# Shaping a minibinder against mouse pregnancy-specific glycoprotein 22

The chemical problem at this site is how to cover an exposed β-sheet that mixes greasy side chains with hydroxyls and charges. Burying the hydrocarbon is favorable, but each polar group that loses its water needs a new partner. The target is the Ig-like V-type domain of mouse pregnancy-specific glycoprotein 22, and the binder is a helical miniprotein of 94 residues.

Target sequence: PVPPHAAEGERVLLQVHNLPEDVQTFLWYKGVYSTQSFKITEYSIVTESLINGYAHSGREILFINGSLLLQDVTEKDSGFYTLVTIDSNVKVETAHVQVNV

Starting binder: GLRELARILRRALRLIARADKQDEEDPEAAQELVNLLKQAIRAARGSPDYEDRLRKILRAVEEMVEAGNLSMLSAIYGMIEGLRREVEREIRSN

Modelled complex:
């Protein structure tokens, strides 16, 4: 997939591909690592709960299909983003998306 | 039995909720969760579906502990909560 590219102040949609049919949880992280301090947001389909992590800036919208919208981007938003999905069998999958601002 | 299983799952949920409010990873809470899941599996004997689902959750948590990556414990909360709801529903049905 082609990395998203945007000018400062624009919106960037980080799209999800090959989402498991039985996905139960989405987690987005800033960077290539999936550690607590880099968590942006997490959504559980089972409990219908949204959790904003420490990397959450207030400019993110998480869609039900797992896509993450970044609003009013700046150069600080450039870099890799990591999506982690967990399905009904507790299988963990990881994908990386690069954003160029 | 199911009542004991429900009590253990509620303890696990409270544990995760406390750990999730912290801004740093808590490996002691993760190890305590592993211990609670093992207890839950024992309490789930006679209920193969619950036992199987608990073993999958335990495996995932053990992998998180071994890898040192505990940021996904909040996702485990959702899975345990769903299981707790089913267990308590079954208790009310019997």
């Amino acid at each position: 997939p082609v990395p998203p590219h945007a000018a400062e102040g624009e919106r960037v949609l980080l799209q999800v591909h090959n989402l498991p049919e039985d996905v139960q949880t989405f987690l987005w992280y800033k960077g290539v690592y999936s550690t607590q301090s880099f968590k942006i947001t997490e959504y559980s389909i089972v409990t219908e709960s949204l959790i904003n992590g420490y990397a959450h800036s207030g400019r993110e919208i998480l869609f039900i299909n797992g896509s993450l919208l970044l609003q009013d981007v700046t150069e600080k938003d450039s870099g890799f983003y990591t999506l982690v999905t967990i399905d009904s069998n507790v299988k963990v999958e990881t994908a990386h998306v690069q954003v160029n601002v | 039995g199911l009542r004991e299983l429900a009590r253990i799952l509620r303890r696990a949920l409270r544990l995760i909720a406390r750990a999730d409010k912290q801004d740093e990873e808590d490996p002691e809470a993760a190890q305590e969760l592993v211990n609670l899941l093992k207890q839950a599996i024992r309490a789930a004997r006679g209920s193969p579906d619950y036992e199987d689902r608990l073993r999958k959750i335990l495996r995932a948590v053990e992998e998180m502990v071994e890898a040192g990556n505990l940021s996904m414990l909040s996702a485990i909360y959702g899975m345990i909560e769903g299981l707790r709801r089913e267990v308590e529903r079954e208790i009310r049905s019997n």

All structures and binding effects described here are computed predictions, with nothing measured experimentally.

In the starting model, binder helix 4 lies across the sheet, reaching target Y29 and E42 with its serines and target L27, I86 and V90 with its methionines. Helix 3 meets target N89 and V90, while the loop after helix 1 meets target Q36 and Y54. Each design below is built on, and compared with, the best sequence so far, called the baseline.

## 1. D20F + G78L

This pair is predicted to bind worse than the starting sequence, which remains the baseline. Originally, binder D20 in helix 1 grazes target Q36, and G78 in helix 4 lies just within reach of target S44 and T47. The variant has no reliable pose, so its contacts are unknown. Leucine may need room that glycine does not, and phenylalanine replaces a charge beside a polar patch, but either substitution could be responsible.

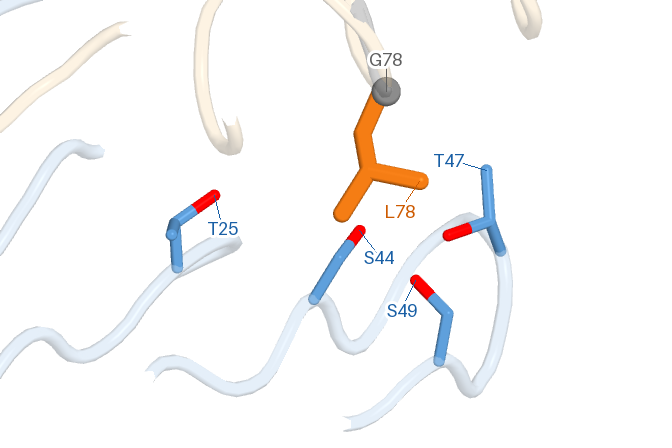
G78L overlaid on the baseline pose near target T25, S44, T47 and S49, with the old side chain in gray, the new one in orange and target residues in blue. Here and below, any dashes link polar atoms that lie close in one sampled model; some don't hold up in repeat predictions, and the text doesn't count them.

## 2. S74T + R85F

Predicted affinity decreases with S74T + R85F, and neither is kept. In the baseline, binder S74 hydrogen-bonds to target E42, while R85, farther along helix 4, only brushes target T47. The variant cannot be placed with confidence. Threonine keeps the hydroxyl but adds a branch that suits helices less well and might crowd the sheet, although that cannot be separated from the effect of the new phenylalanine.

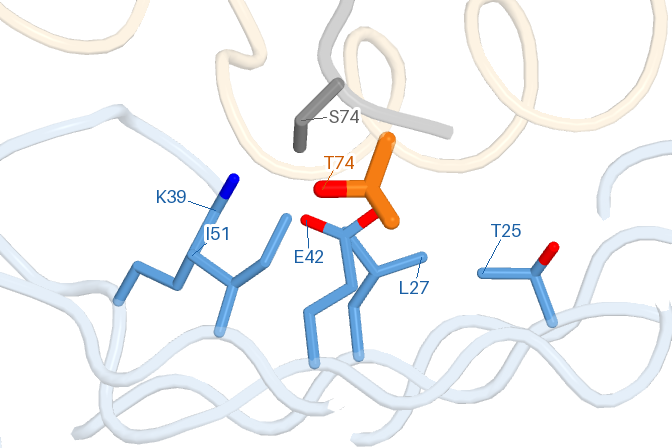
S74T superimposed on the baseline pose, with target T25, L27, K39, E42 and I51.

## 3. N69L

N69L leaves predicted affinity about the same, so the baseline stands. Binder N69, in the loop before helix 4, hydrogen-bonds to the side chain and backbone of target S34. Leucine cannot make these bonds and only skims S34, while binder M72 gains contact with target I86. Either that packing compensates, or the bonds are worth little more than the ones water would supply.

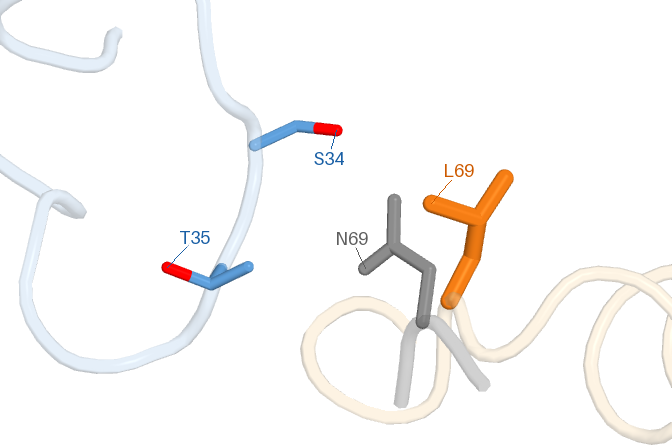
N69L beside target S34 and T35.

## 4. K21H

With K21H, the prediction is essentially unchanged, and lysine stays. At this helix 1 position, lysine and histidine alike make only glancing contact with target Y54. The side chain seems too peripheral for its shape or charge to matter much.

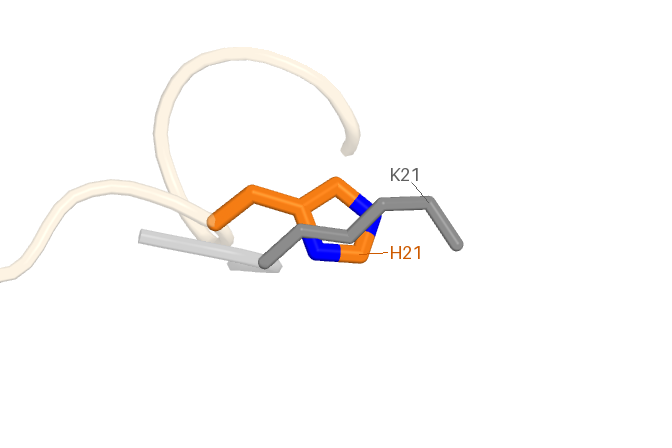
K21H, with no target residue near enough to be drawn.

## 5. R85K

R85K comes out roughly level with the baseline and is not carried forward. Arginine makes marginal contact with target T47, and lysine finds no consistent partner. The positive charge is preserved and there is little contact to lose, which probably explains the tie.

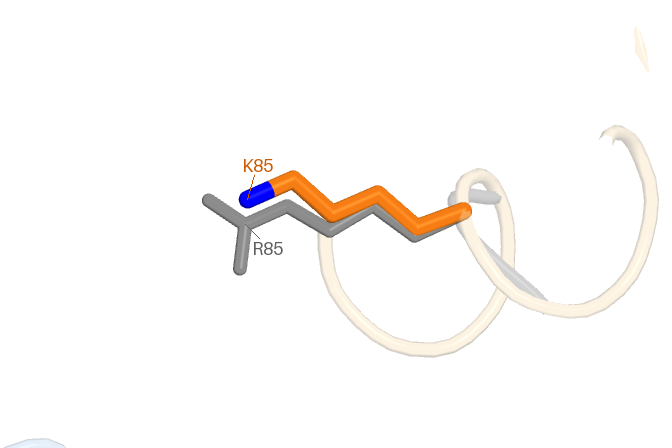
R85K with the old binder overlaid on the new pose and no target residue close enough to show.

## 6. M79F

Predicted affinity increases greatly with M79F, which becomes the new baseline. The methionine on binder helix 4 rests against target I86 and V90. Phenylalanine keeps these contacts and extends to target Q24, D87 and S88.

As the only substitution, it can take the credit. The likely reason is that a broad, rigid ring covers this hydrophobic patch and its rim more fully than a thin chain does, while giving up less flexibility on binding.

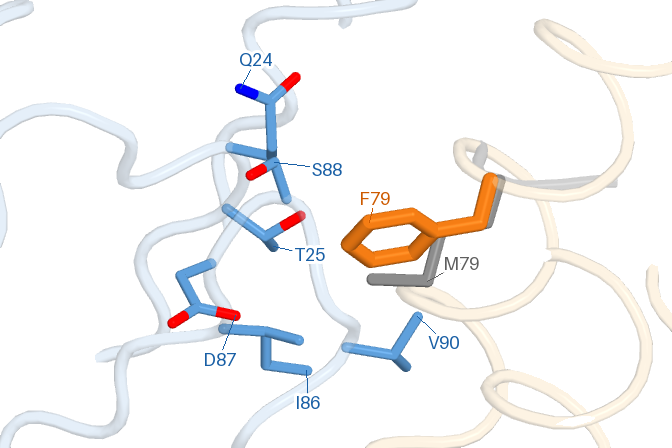
M79F among target Q24, T25, I86, D87, S88 and V90.

## 7. L70I + A75E

The L70I + A75E design comes out far behind in the prediction and is dropped. Binder L70 has no persistent target contact, whereas A75 sits against target T25 and hydrogen-bonds through its backbone to target E42. No dependable pose emerges for the variant. Glutamate at 75 would plausibly push a carboxylate into a tight space near E42, itself negative, though isoleucine could also disturb the start of helix 4.

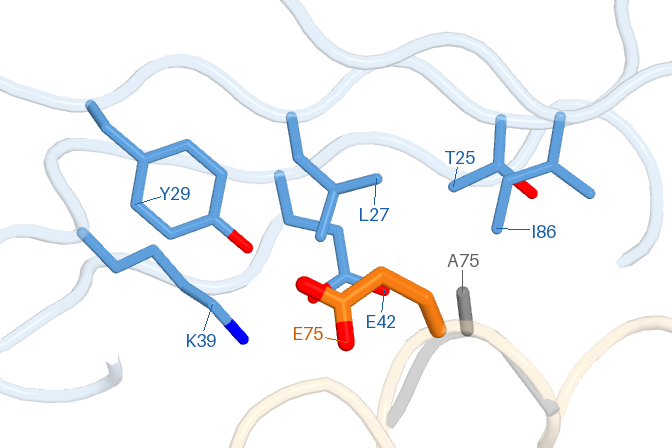
A75E laid onto the baseline pose, with target T25, L27, Y29, K39, E42 and I86.

## 8. N69A + S71A

Together, N69A + S71A are predicted to destabilize the complex severely, so the baseline is unchanged. Binder S71 nestles against target Y29, T35 and Q36. It hydrogen-bonds to target Y29 and the backbone of target S34, and its own backbone bonds to target K39. Alanine retains only the packing against T35 and Q36. Binder A69 loses touch with the target, and binder A75 loses its contacts with target T25 and E42.

Since design 3 tolerates losing the N69 amide, the S71 hydroxyl is the likelier cause, though S71A is not tested alone.

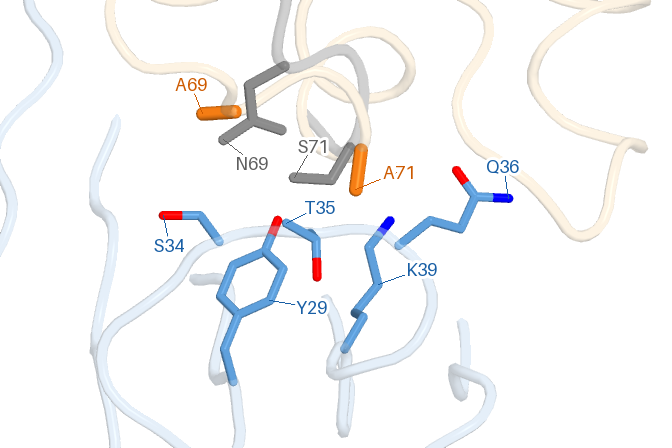
S71A and N69A with target Y29, S34, T35, Q36 and K39.

## 9. E25Q + F79H

Predicted affinity is lower for E25Q + F79H, and the baseline keeps E25 and F79. Histidine still contacts target I86, S88 and V90 but no longer reaches target Q24 or D87. In the binder loop, glutamine gives up the contact that E25 makes with target Q36, and binder S74 also loses a hydrogen bond to target K39. A smaller, more polar ring may cover the hydrophobic patch less well, but both substitutions could contribute.

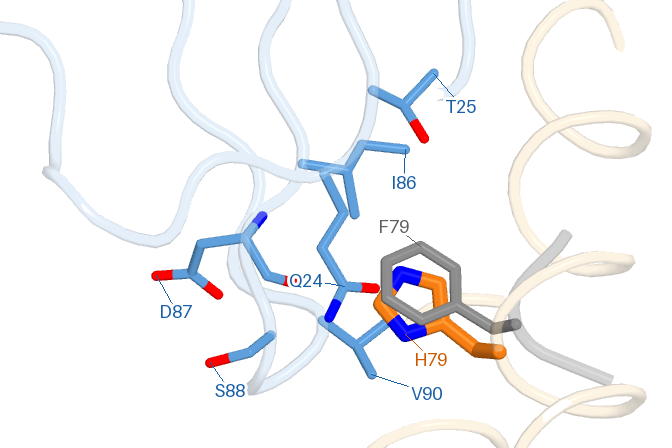
F79H facing target Q24, T25, I86, D87, S88 and V90.

## 10. A75G + E81L

A75G + E81L is predicted to bind better, and both substitutions enter the baseline. Where alanine leans on target T25, glycine makes a backbone hydrogen bond to it and keeps the one to target E42. Binder L81 lightly touches target T47, whereas E81 has no steady partner.

Helix 1 engages too: binder D20 gains a salt bridge to target K39, and the backbones of binder D20 and K21 bond to target Q36 and Y54, respectively. In exchange, binder N69 loses its bond to the target S34 backbone, and M72 leaves target L27. Glycine usually costs helix stability, but here it may let the helix settle closer to the sheet. Its share of the gain is not isolated.

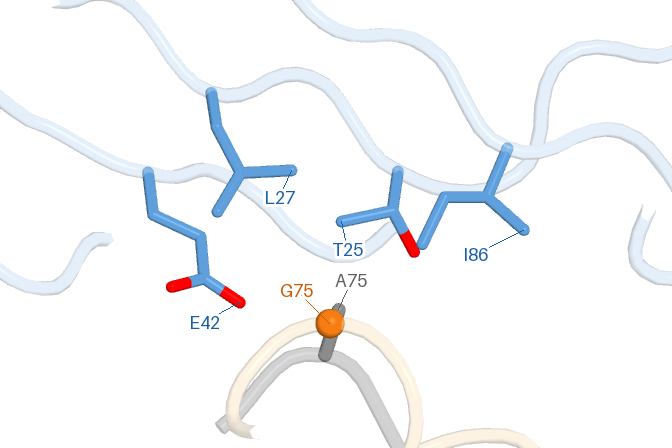
A75G next to target T25, L27, E42 and I86.

## 11. S74N

S74N comes out behind in the prediction, so serine stays. The baseline's S74 hydroxyl hydrogen-bonds to target K39 and E42. Asparagine bonds to and presses against E42 but loses K39. A compact hydroxyl, able to accept from lysine and donate to glutamate, appears to fit this charge pair better than a longer amide.

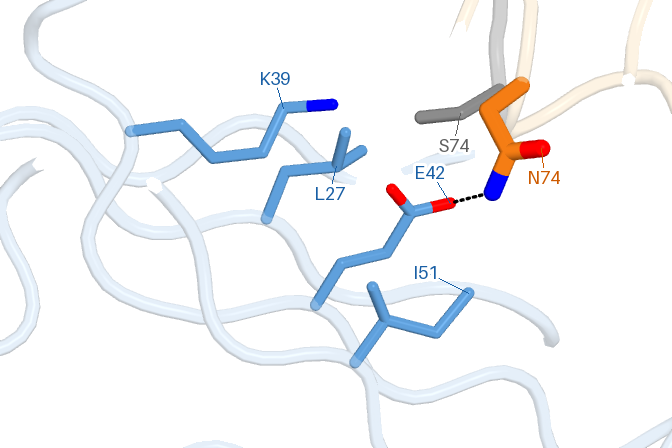
S74N with target L27, K39, E42 and I51.

## 12. K56I + A60L

Predicted affinity decreases sharply with K56I + A60L, and this helix 3 pair is discarded. Binder K56 hydrogen-bonds to target N89 and lies along N89 and V90, while isoleucine touches only V90. Leucine at 60 adds target V92 to alanine's contact with V90.

Farther away, binder N69 regains its bond to the target S34 backbone, but D20 loses its salt bridge, and the binder D20 and Q22 backbones release target Q36. The missing lysine bond may be costly, or the added bulk may tilt the binder.

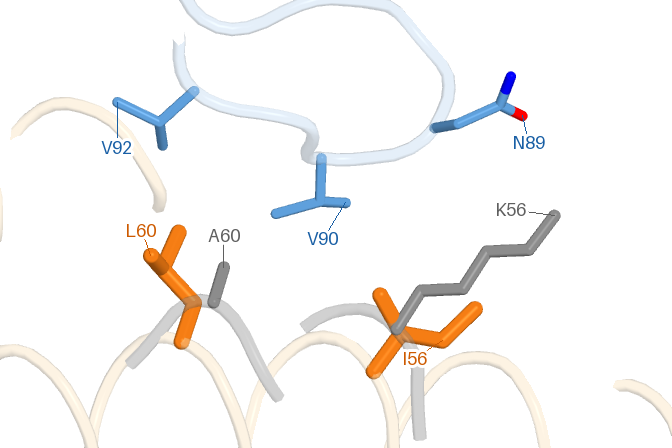
K56I and A60L opposite target N89, V90 and V92.

## 13. S71W + G75N

This combination is predicted to bind far worse and is not kept. Tryptophan lies against target S34 and T35 with none of the hydrogen bonds of binder S71. Asparagine at 75 bonds to target Y29, replacing glycine's backbone bonds to target T25 and E42. The binder shifts, and helix 1 loses its polar links to target Q36, K39 and Y54, although D20 now rests against Q36. One or both new side chains are probably too large for the original seating.

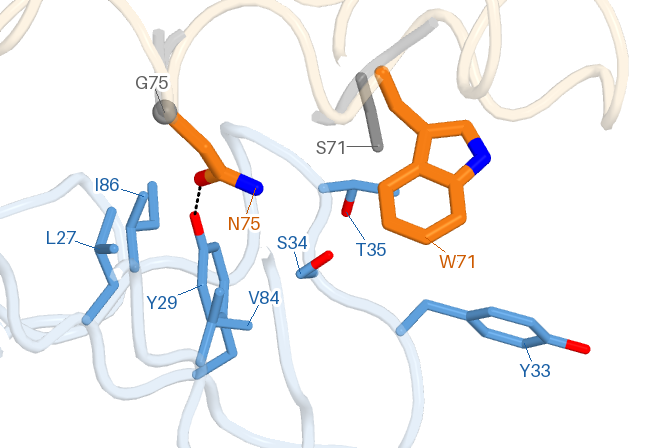
S71W and G75N with the old binder overlaid on the new pose, near target L27, Y29, Y33, S34, T35, V84 and I86.

## 14. D23I + L81E

D23I + L81E comes out ahead in the prediction and becomes the baseline, returning position 81 to its starting glutamate. In the binder loop, D23 contacts target Y54. Isoleucine keeps that contact, adds target S37 and makes a backbone hydrogen bond to Y54. On helix 4, E81 sits more firmly against target T47 than leucine does, and binder R85 gains a bond to the backbone of target V46.

A hydrocarbon side chain plausibly suits the tyrosine ring better than a carboxylate, while glutamate may suit the exposed edge. Both sites gain contacts, so neither substitution can claim the result alone.

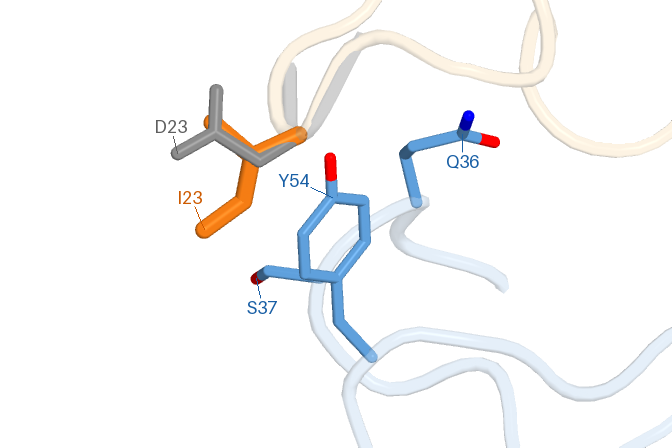
D23I beside target Q36, S37 and Y54.

## 15. G75I

G75I is predicted to destabilize the complex greatly, and glycine is retained. Binder G75 approaches closely enough to hydrogen-bond through its backbone to target T25 and E42. With isoleucine there is no trustworthy pose to inspect, but the simplest inference is that a bulky, branched side chain cannot fit between helix and sheet.

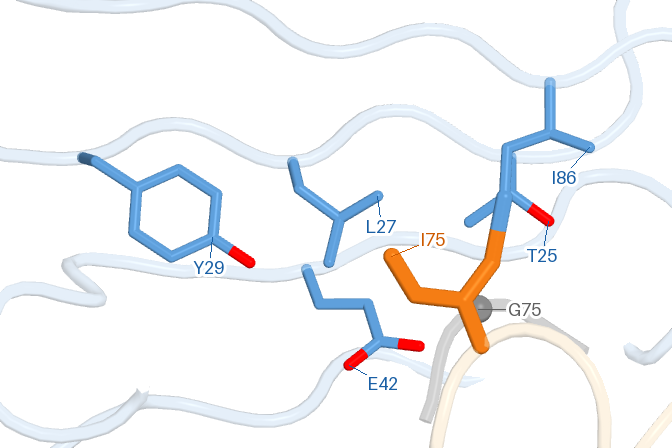
G75I with target T25, L27, Y29, E42 and I86.

## 16. K56I + G75S

Predicted affinity is much lower with K56I + G75S, so the baseline holds. Binder I56 again keeps target V90 and loses target N89. Serine at 75 preserves the backbone bond to target E42 but, like alanine, contacts target T25 without bonding to it. Binder S71 regains contact with target T35, while D20 loses its links to target Q36 and K39, along with an unfavorable closeness to target E42.

Both designs containing K56I fare very poorly, which casts suspicion on it, but each also enlarges a small interface residue.

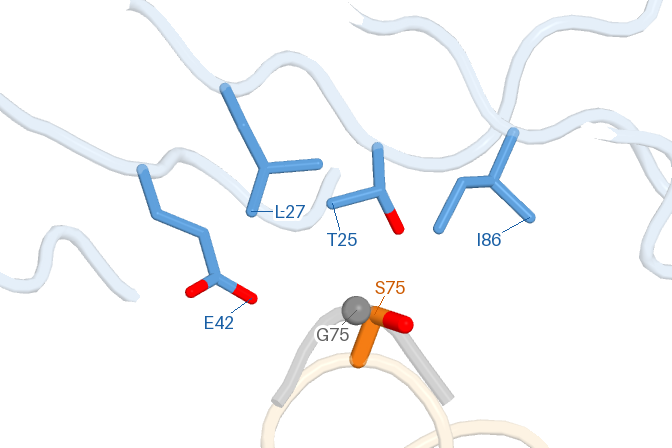
G75S near target T25, L27, E42 and I86.

## What this target wants from a binder

The best overall is design 14, which differs from the start by D23I + A75G + M79F. It is predicted to bind far better than the starting sequence, and its interface is modelled with confidence.

Final binder: GLRELARILRRALRLIARADKQIEEDPEAAQELVNLLKQAIRAARGSPDYEDRLRKILRAVEEMVEAGNLSMLSGIYGFIEGLRREVEREIRSN

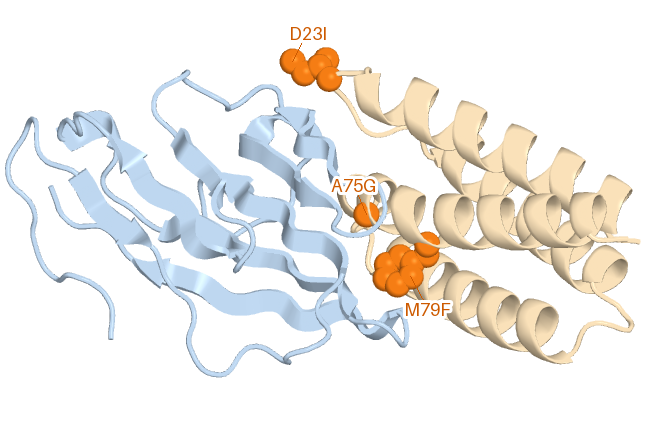
The final complex, with the target in pale blue, the binder in pale orange and the side chains that differ from the start as orange spheres.

The predictions favor a helix 4 that is small where it crosses the sheet and broad where it meets the hydrophobic patch. The clearest gain comes from binder F79 over target I86 and V90. Position 75 appears to need minimal bulk, with glycine in the best designs and alanine workable. Serine suits binder position 74, bridging target K39 and E42, and probably position 71, bonding to target Y29 and S34.

Around that core, with the weaker evidence of paired substitutions, the predictions favor binder K56 near target N89, a small A60 against target V90, and a hydrophobic I23 against target Y54. Binder positions 21, 69 and 85 tolerate the single substitutions tried.

The predictions argue against bulk at binder position 75 and a longer amide at 74. Less directly, they also disfavor negative charge at 75, losing the hydroxyl at 71, and a more polar ring at 79. Added hydrophobic surface seems to help where there is room for it and the nearby hydrogen bonds survive.